Client: The target is a cupin domain-containing protein from Natrinema: MTEPLVRRDDEIEYEPVEAADGLEKGVLIADDHGAPNFAIRRFVLAAGGEVPKHTNDVEHEQYVLAGEYTVGIGDEEHDVEAGDSLLIPAGTVHWYRNEGDEPGAFICAVPNGNDEIELLE

The starting nanobody is: QVQLVESGGGLVQPGRSLRLSCAASGYTLSTYVVAWYRQAPGKQRELVASIFSSGSTKYADSVKGRFTISRDNGKNTVYLQMNSLKPEDTAVYYCNVGALRYWGQGTQVTVSS

Co-folded model of the target and the binder:
Amino acid sequence: MTEPLVRRDDEIEYEPVEAADGLEKGVLIADDHGAPNFAIRRFVLAAGGEVPKHTNDVEHEQYVLAGEYTVGIGDEEHDVEAGDSLLIPAGTVHWYRNEGDEPGAFICAVPNGNDEIELLE
Amino acid sequence: QVQLVESGGGLVQPGRSLRLSCAASGYTLSTYVVAWYRQAPGKQRELVASIFSSGSTKYADSVKGRFTISRDNGKNTVYLQMNSLKPEDTAVYYCNVGALRYWGQGTQVTVSS
């Protein structure tokens, strides 16, 4: 039986995402914390940062917390801003680019399982 | 525990140069985006320059061509070379890592006749 858990903001460690330039990932709650079904992560995309075209084996649900940036999803580009929600289906090519002067940030929920990044470049 | 220490600020005449340094302990700078921000009295903080783990750089339009950001991984230090300084460059300059998470204490740059 998983115990209840609250993690404070200052407990979250952020690591650079090596496949990207200027993206940092903070795991908020995941299976390592006893969550059985999915993980919630917070990402920060630095001003000028970018994430190259890639796919994942699982879908991603995202909510934009801060900033404005561009997301490519399949064959379309979308300018997103704080308050927007995104669905990136499993296997769909996507990328990110923050051409602004402020960081962007988003919450990303993914199912537990294989979420490996497969780069297309 | 992460510590960032800026140095190299001072009072200089217009047209002169300064070199700012950001040294880190408890944190390896080479794998993260390191940025310089500045804040003038009564103004919002603004991005000046960034250096990415790839070595790519970004500059604010107001400093492009005059400022150069660089990194010495052996010293775990990031530099901001500021040439052709102008009065409008007057501000406290801050080193930032972790996309706004970790900040130094700031170093004052004053450009005045």

How does it sit?

Consultant: All structures here are computed, and each binding change reflects a model's assessment of the interface, not a measurement. Numbering runs sequentially along each chain.

In CDR1, Tyr32 lies against target Glu15, Pro16 and Glu24, and Val33 against Gly22 and Ala46. In CDR2, Phe52 covers target Asp21, Gly22, Gly48 and Gly49, while Ser54 hydrogen-bonds to Asp21. Lys58 bonds to the target's Gly100 backbone and forms a salt bridge with its Asp101. In CDR3, Ala99, Leu100 and Arg101 rest on target Val44, Pro103 and Tyr14, respectively.

Client: What does Ser54Leu do to the binder?

Consultant: Predicted binding is reduced. Leucine cannot make serine's hydrogen bond to target Asp21, which may explain it, though the mutant has no reliable pose to inspect.

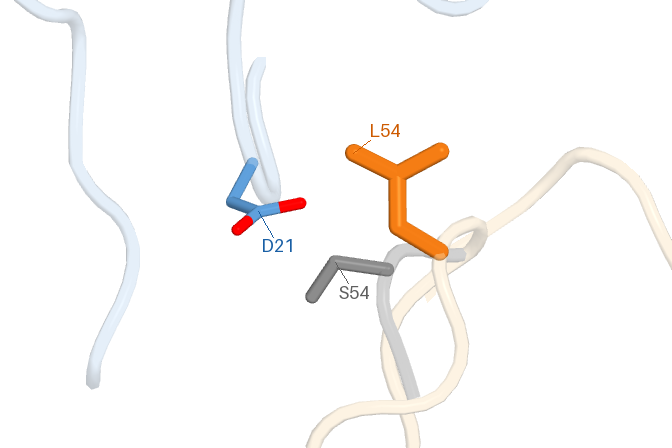
Ser54Leu beside target Asp21, with the old side chain gray, the new one orange and target residues blue. Each close-up shows one of several predicted models, with close polar atoms joined by dashes; a bond that most other predictions lack is treated as absent in the text.

Client: And Tyr32Val+Gly98Tyr?

Consultant: The pair scores below the starting design. It removes the ring lying on target Glu15, Pro16 and Glu24, and adds bulk where glycine only grazes Glu24. The pose is uncertain, and either mutation could be responsible.

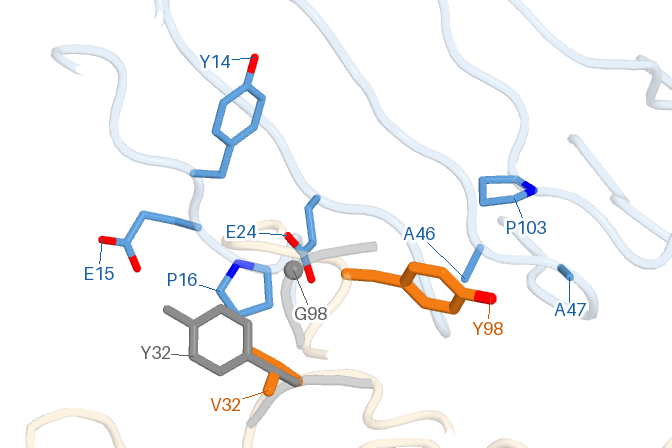
Tyr32Val+Gly98Tyr laid onto the earlier pose, near target Glu15, Pro16 and Glu24.

Client: What about Ala99Asp?

Consultant: It is predicted to weaken binding. Alanine's methyl sits against target Val44, probably a costly place to bury a charge, but no dependable pose emerges to confirm that.

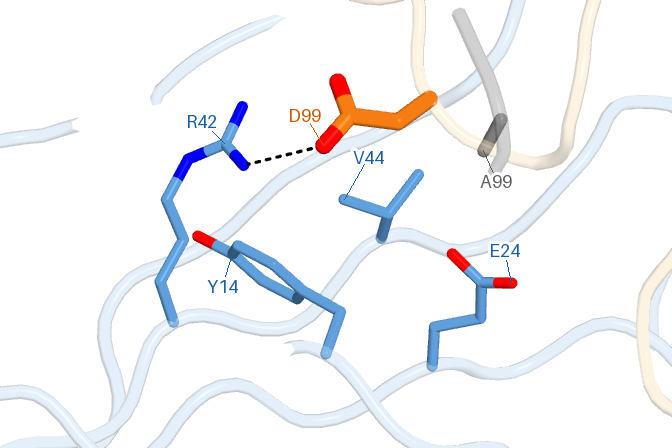
Ala99Asp with target Tyr14, Glu24, Arg42 and Val44.

Client: How does Lys58His fare?

Consultant: Predicted binding is greatly improved, making this the incumbent, the design that further mutations build on. Histidine gives up the salt bridge to target Asp101, keeps the Gly100 backbone bond, and settles against Ala47 and Gly48. Binder Val33 also gains a backbone hydrogen bond to target Glu24, and Phe52 reaches Ala46. A compact ring seems to seat this surface better than a flexible charged chain.

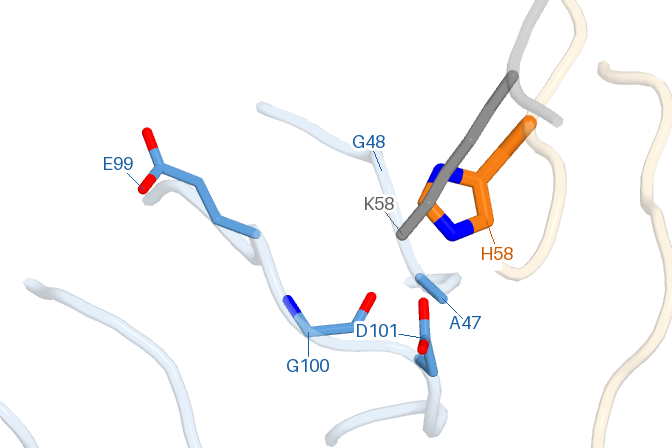
Lys58His with target Ala47, Gly48, Gly100 and Asp101.

Client: Next is Thr31Leu+Leu100Lys.

Consultant: This outperforms the incumbent in silico, and both mutations stay. Lys100 leaves leucine's spot on target Pro103 to lie along Tyr14 and hydrogen-bond to the Ile12 backbone, while position 31 remains marginal. Binder Ser53 picks up target Pro16 as Tyr32 loses it, and His58 loses its backbone bond. Lysine has the more visible role, but this mutant cannot divide the credit.

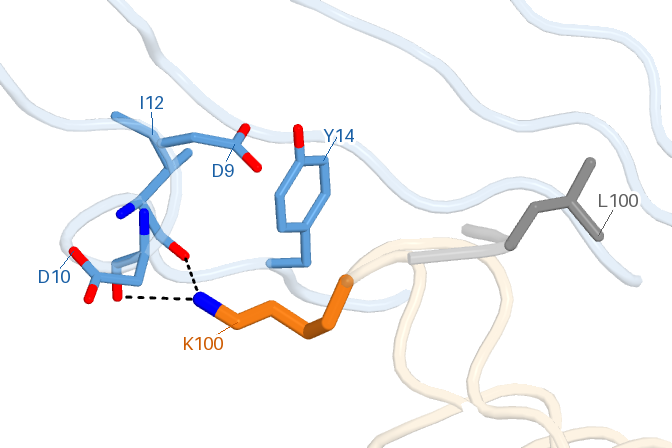
Leu100Lys with target Asp10, Ile12 and Tyr14, the old binder laid onto the new pose.

Client: Arg101Met+Tyr102Leu?

Consultant: Predicted binding is sharply reduced. In the incumbent, Arg101 forms a salt bridge with target Asp9, despite nearby Arg42, whereas Tyr102 has no consistent contact. Losing the bridge is a plausible cause, but the mutations come together and the pose is unresolved.

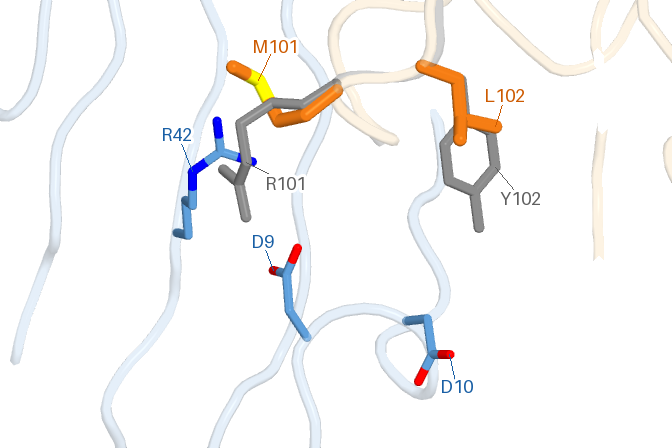
Arg101Met+Tyr102Leu laid onto the earlier pose, near target Asp9, Asp10 and Arg42.

Client: What happens with Tyr32Arg+Phe52Val?

Consultant: It scores far below the incumbent, without a trustworthy pose. Two rings go at once: Tyr32 from target Tyr14, and Phe52 from the patch spanning Asp21, Gly22, Ala46, Gly48 and Gly49. Their effects cannot be separated here.

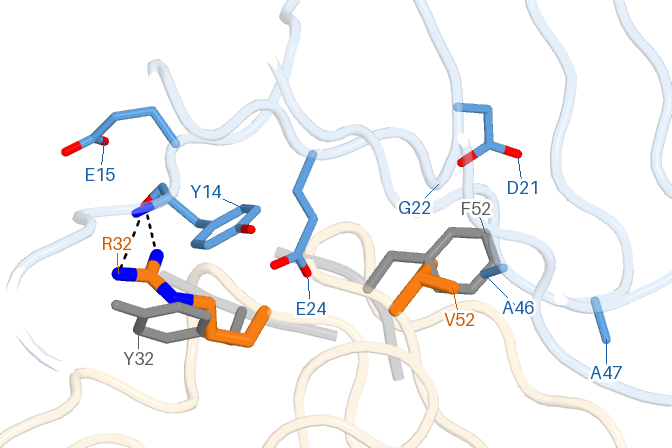
Tyr32Arg+Phe52Val with target Tyr14, Glu15, Asp21, Gly22 and Ala46.

Client: And Val33Thr?

Consultant: It is predicted to weaken binding greatly. Threonine keeps the backbone bond to target Glu24 and the contact with Ala46, and adds a side-chain hydrogen bond to Glu24. However, valine's packing on Gly22 and Glu24 goes, as does a bond from binder Ser56 to target Asp21. The shapes are similar, so polarity may be the problem.

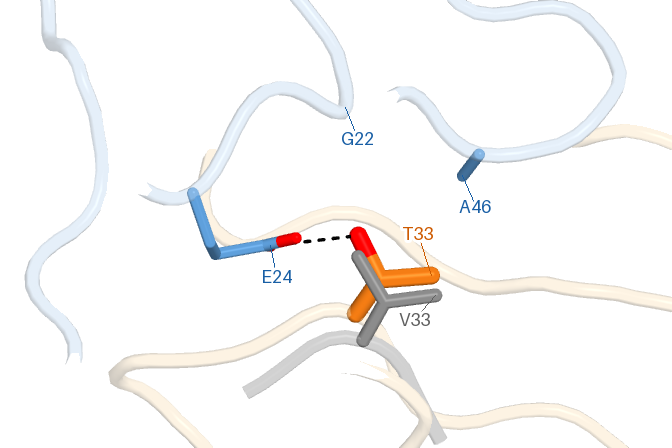
Val33Thr with target Gly22, Glu24 and Ala46.

Client: Consider Tyr32Phe+His58Lys+Lys100Leu.

Consultant: The trio underperforms heavily in silico and cannot be placed with confidence. It removes the hydroxyl at 32, the ring against target Ala47 and Gly48, and the amine bonded to Ile12. Undoing Lys58His probably contributes, given that mutation's effect alone.

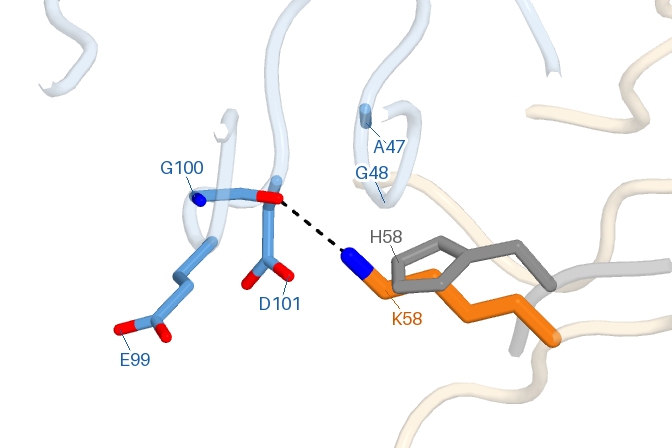
His58Lys with target Ala47, Gly48, Gly100 and Asp101.

Client: How about Leu31Ser+Ser56Asp+Gly98Glu?

Consultant: Predicted binding is improved, and all three carry forward. Glu98 reaches target Pro103, where glycine offers no lasting contact, and position 31 still only brushes Pro16 and Glu24. Asp56 trades serine's hydrogen bond for packing against target Asp21, bringing like charges together. That looks unfavorable, so the contacts explain the gain only partly, and no single mutation can claim it.

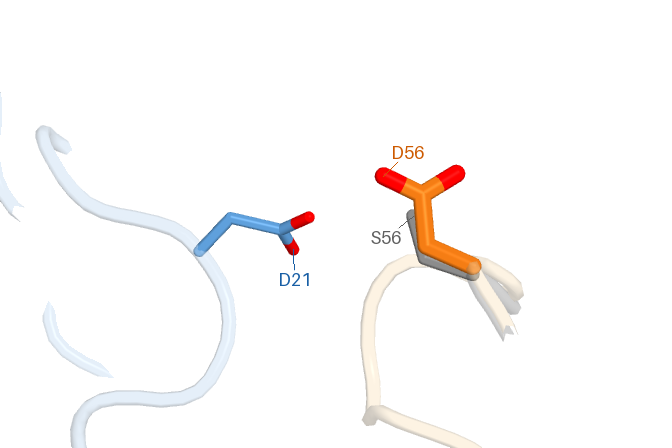
Ser56Asp beside target Asp21.

Client: What does Val33Ser do?

Consultant: It scores below the incumbent. Serine keeps the backbone bond to target Glu24 and adds one through its hydroxyl, but loses the packing on Glu24 and Ala46. As with threonine, an extra hydrogen bond apparently cannot replace nonpolar contact.

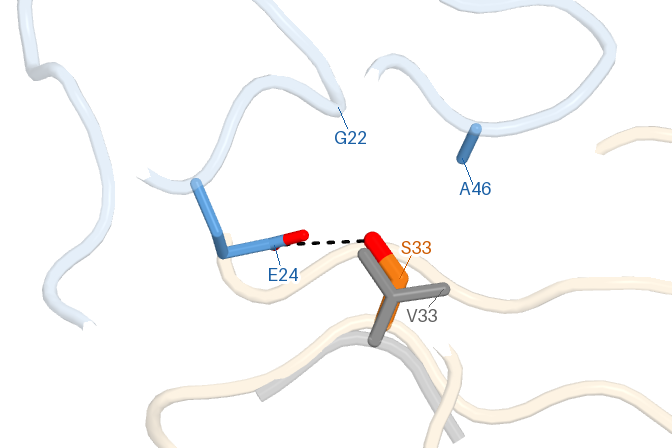
Val33Ser with target Gly22, Glu24 and Ala46.

Client: And Val33Arg+Phe52Ile?

Consultant: Predicted binding is much reduced, and the pose is in doubt. A long charged chain replaces the valine against target Glu24 and Ala46, while the ring covering the neighboring glycines disappears. Either could disrupt the fit.

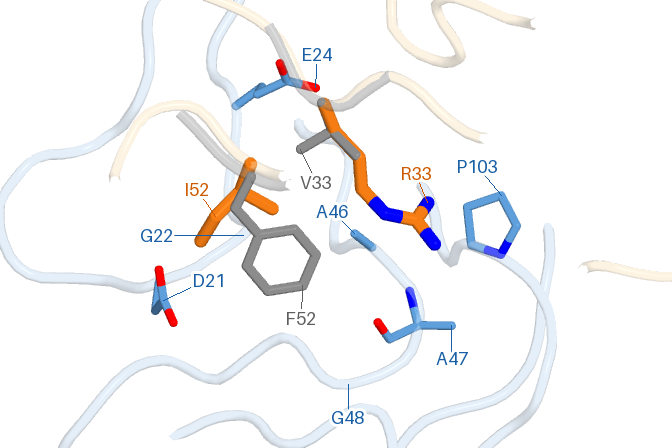
Val33Arg+Phe52Ile laid onto the earlier pose, near target Gly22, Glu24, Ala46 and Gly48.

Client: What about Tyr32Arg alone?

Consultant: It is predicted to strengthen binding and joins the incumbent. Arginine keeps the hydrogen bond that tyrosine now makes to the target's Tyr14 backbone, and exchanges packing on Tyr14 for a salt bridge with Glu15. Binder Val33 loses touch with target Ala46, but the charge pairing seems to outweigh that. This points to Phe52Val as the trouble in the earlier pair, although the background differs.

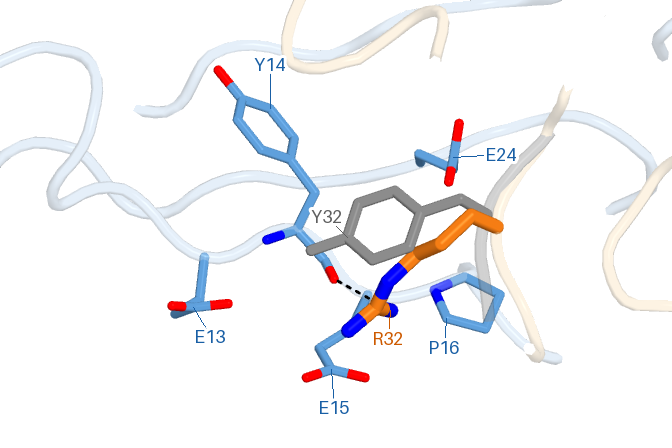
Tyr32Arg with target Tyr14, Glu15, Pro16 and Glu24.

Client: Lys100Leu by itself?

Consultant: That underperforms the incumbent in silico. Lysine bonds to the backbones of target Asp10 and Ile12 and lies along Tyr14, while leucine only skims Ile12 and Tyr14. Added contacts from binder Val33 and Arg101 do not compensate. Lysine's reach and terminal amine both appear useful.

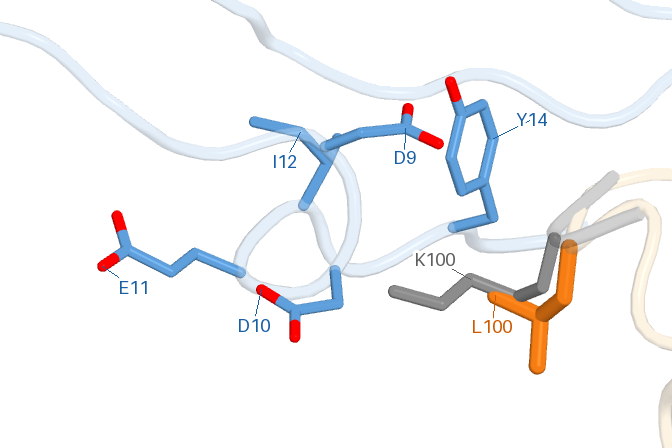
Lys100Leu with target Asp10, Ile12 and Tyr14.

Client: And Phe52Ile alone?

Consultant: Predicted binding is greatly reduced. Isoleucine holds target Asp21 and Gly22 but loses Ala46, Gly48 and Gly49. Binder Val33 loses its backbone bond to target Glu24, and His58 slips off Gly48, though it gains a bond to Asp101. Glycines leave the backbone exposed, and a broad, flat ring probably covers it better than a branched chain can.

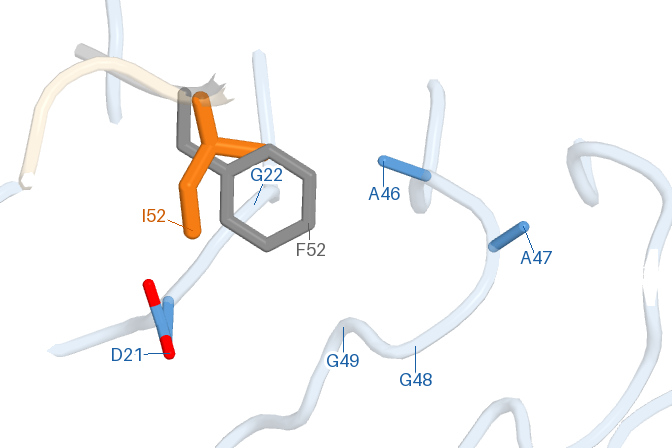
Phe52Ile with target Asp21, Gly22, Ala46, Gly48 and Gly49.

Client: How does His58Gln compare?

Consultant: It scores below the incumbent. Glutamine retains target Gly48 but misses Ala47. Together with the lysine result, that suggests the position benefits from a ring spanning both.

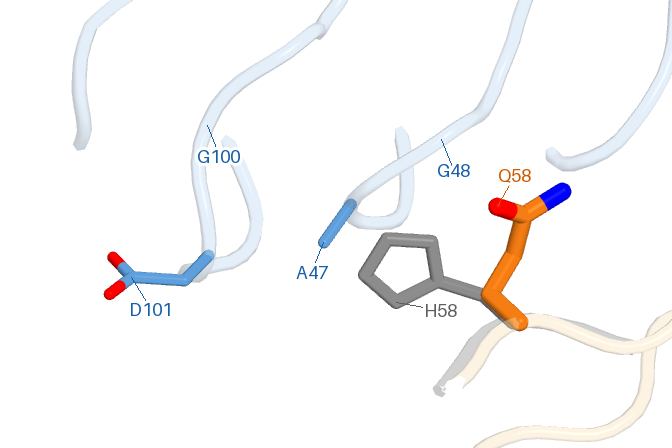
His58Gln with target Ala47, Gly48, Gly100 and Asp101.

Client: Ser31Ala+Ser53Leu+Ala99Gly?

Consultant: The combination is predicted to weaken binding severely, leaving no credible pose. Ser31 is peripheral, but Ser53 rests on target Pro16, and Ala99 now nestles against Tyr14 and Glu24, with a backbone bond to Arg42. Leucine might crowd its site, while glycine removes a methyl and may loosen the loop. Neither is isolated.

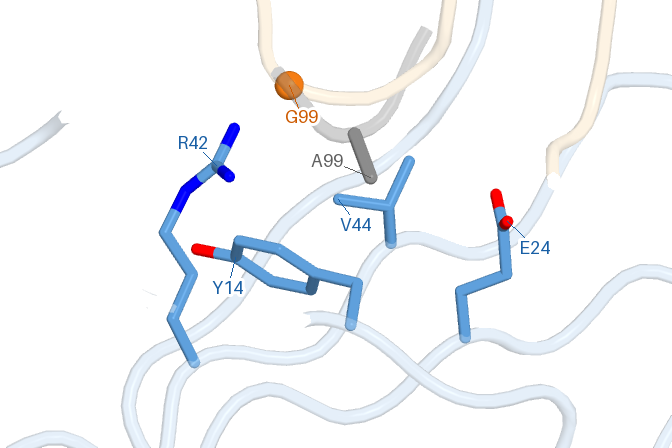
Ala99Gly laid onto the earlier pose, near target Tyr14, Glu24, Arg42 and Val44.

Client: What about Ser53Arg?

Consultant: It falls far below the incumbent in silico. Arginine keeps the contact with target Pro16 and even adds a hydrogen bond to the Glu18 backbone, so the contacts do not explain the loss. Bulk may be unwelcome here.

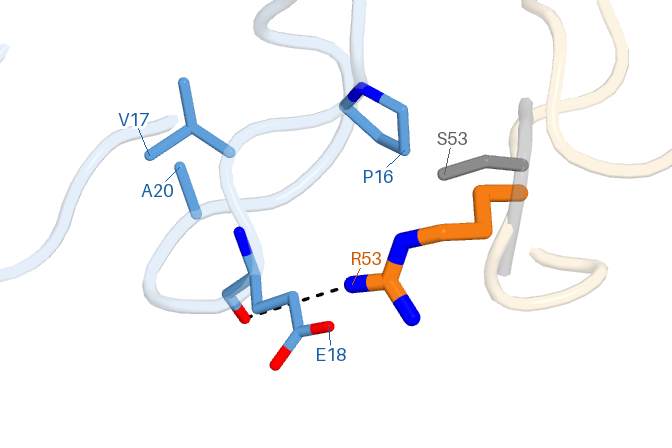
Ser53Arg with target Pro16, Val17, Glu18 and Ala20.

Client: And Ser31Ala alone?

Consultant: Predicted binding is essentially unchanged, so serine stays. Both residues make only glancing contact with target Pro16 and Glu24. That suggests the earlier trio's loss comes from position 53, position 99 or both.

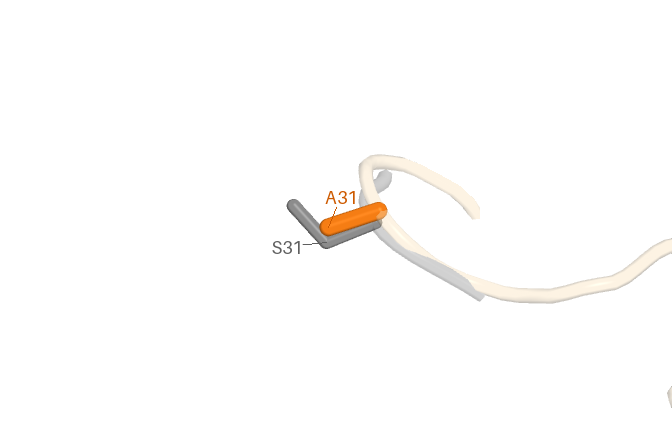
Ser31Ala, with no target residue close enough to be drawn.

Client: Which design comes out best?

Consultant: The one carrying Thr31Ser+Tyr32Arg+Ser56Asp+Lys58His+Gly98Glu+Leu100Lys. It scores far above the start, with a confidently modelled interface.

Its sequence is: QVQLVESGGGLVQPGRSLRLSCAASGYTLSSRVVAWYRQAPGKQRELVASIFSSGDTHYADSVKGRFTISRDNGKNTVYLQMNSLKPEDTAVYYCNVEAKRYWGQGTQVTVSS

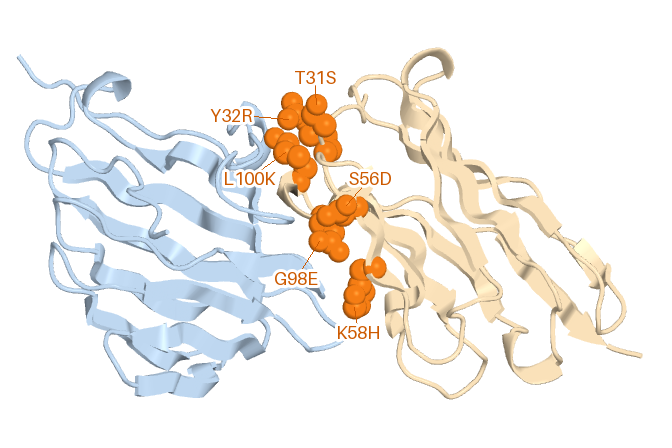
The final complex, target pale blue and binder pale orange, with side chains that differ from the start as orange spheres.

Client: So what does this target want from a binder?

Consultant: The predictions favor rings over its small, exposed residues: binder Phe52 across the patch from target Gly22 to Ala46, Gly48 and Gly49, and His58 against Ala47 and Gly48. They favor nonpolar Val33, packed against target Glu24 and bonded to it through the backbone.

Along the target's acidic stretch from Asp9 to Glu15, they favor long, positive side chains. Binder Arg32 pairs with Glu15, and Lys100 reaches the Asp10 and Ile12 backbones. Arg101 pairs with Asp9, though it is never changed alone.

Elsewhere they favor staying small, with binder Ser53 on target Pro16, Ser54 bonded to Asp21, and Ala99 against Tyr14 and Glu24. Position 31 accepts serine or alanine, and Asp56 and Glu98 are supported only as part of a group.

The changes to avoid are a branched chain at 52, a hydroxyl at 33, arginine at 53, leucine at 54 or 100, aspartate at 99, and lysine or glutamine at 58. In these predictions, an added hydrogen bond does not make up for lost close packing at 33 or 52.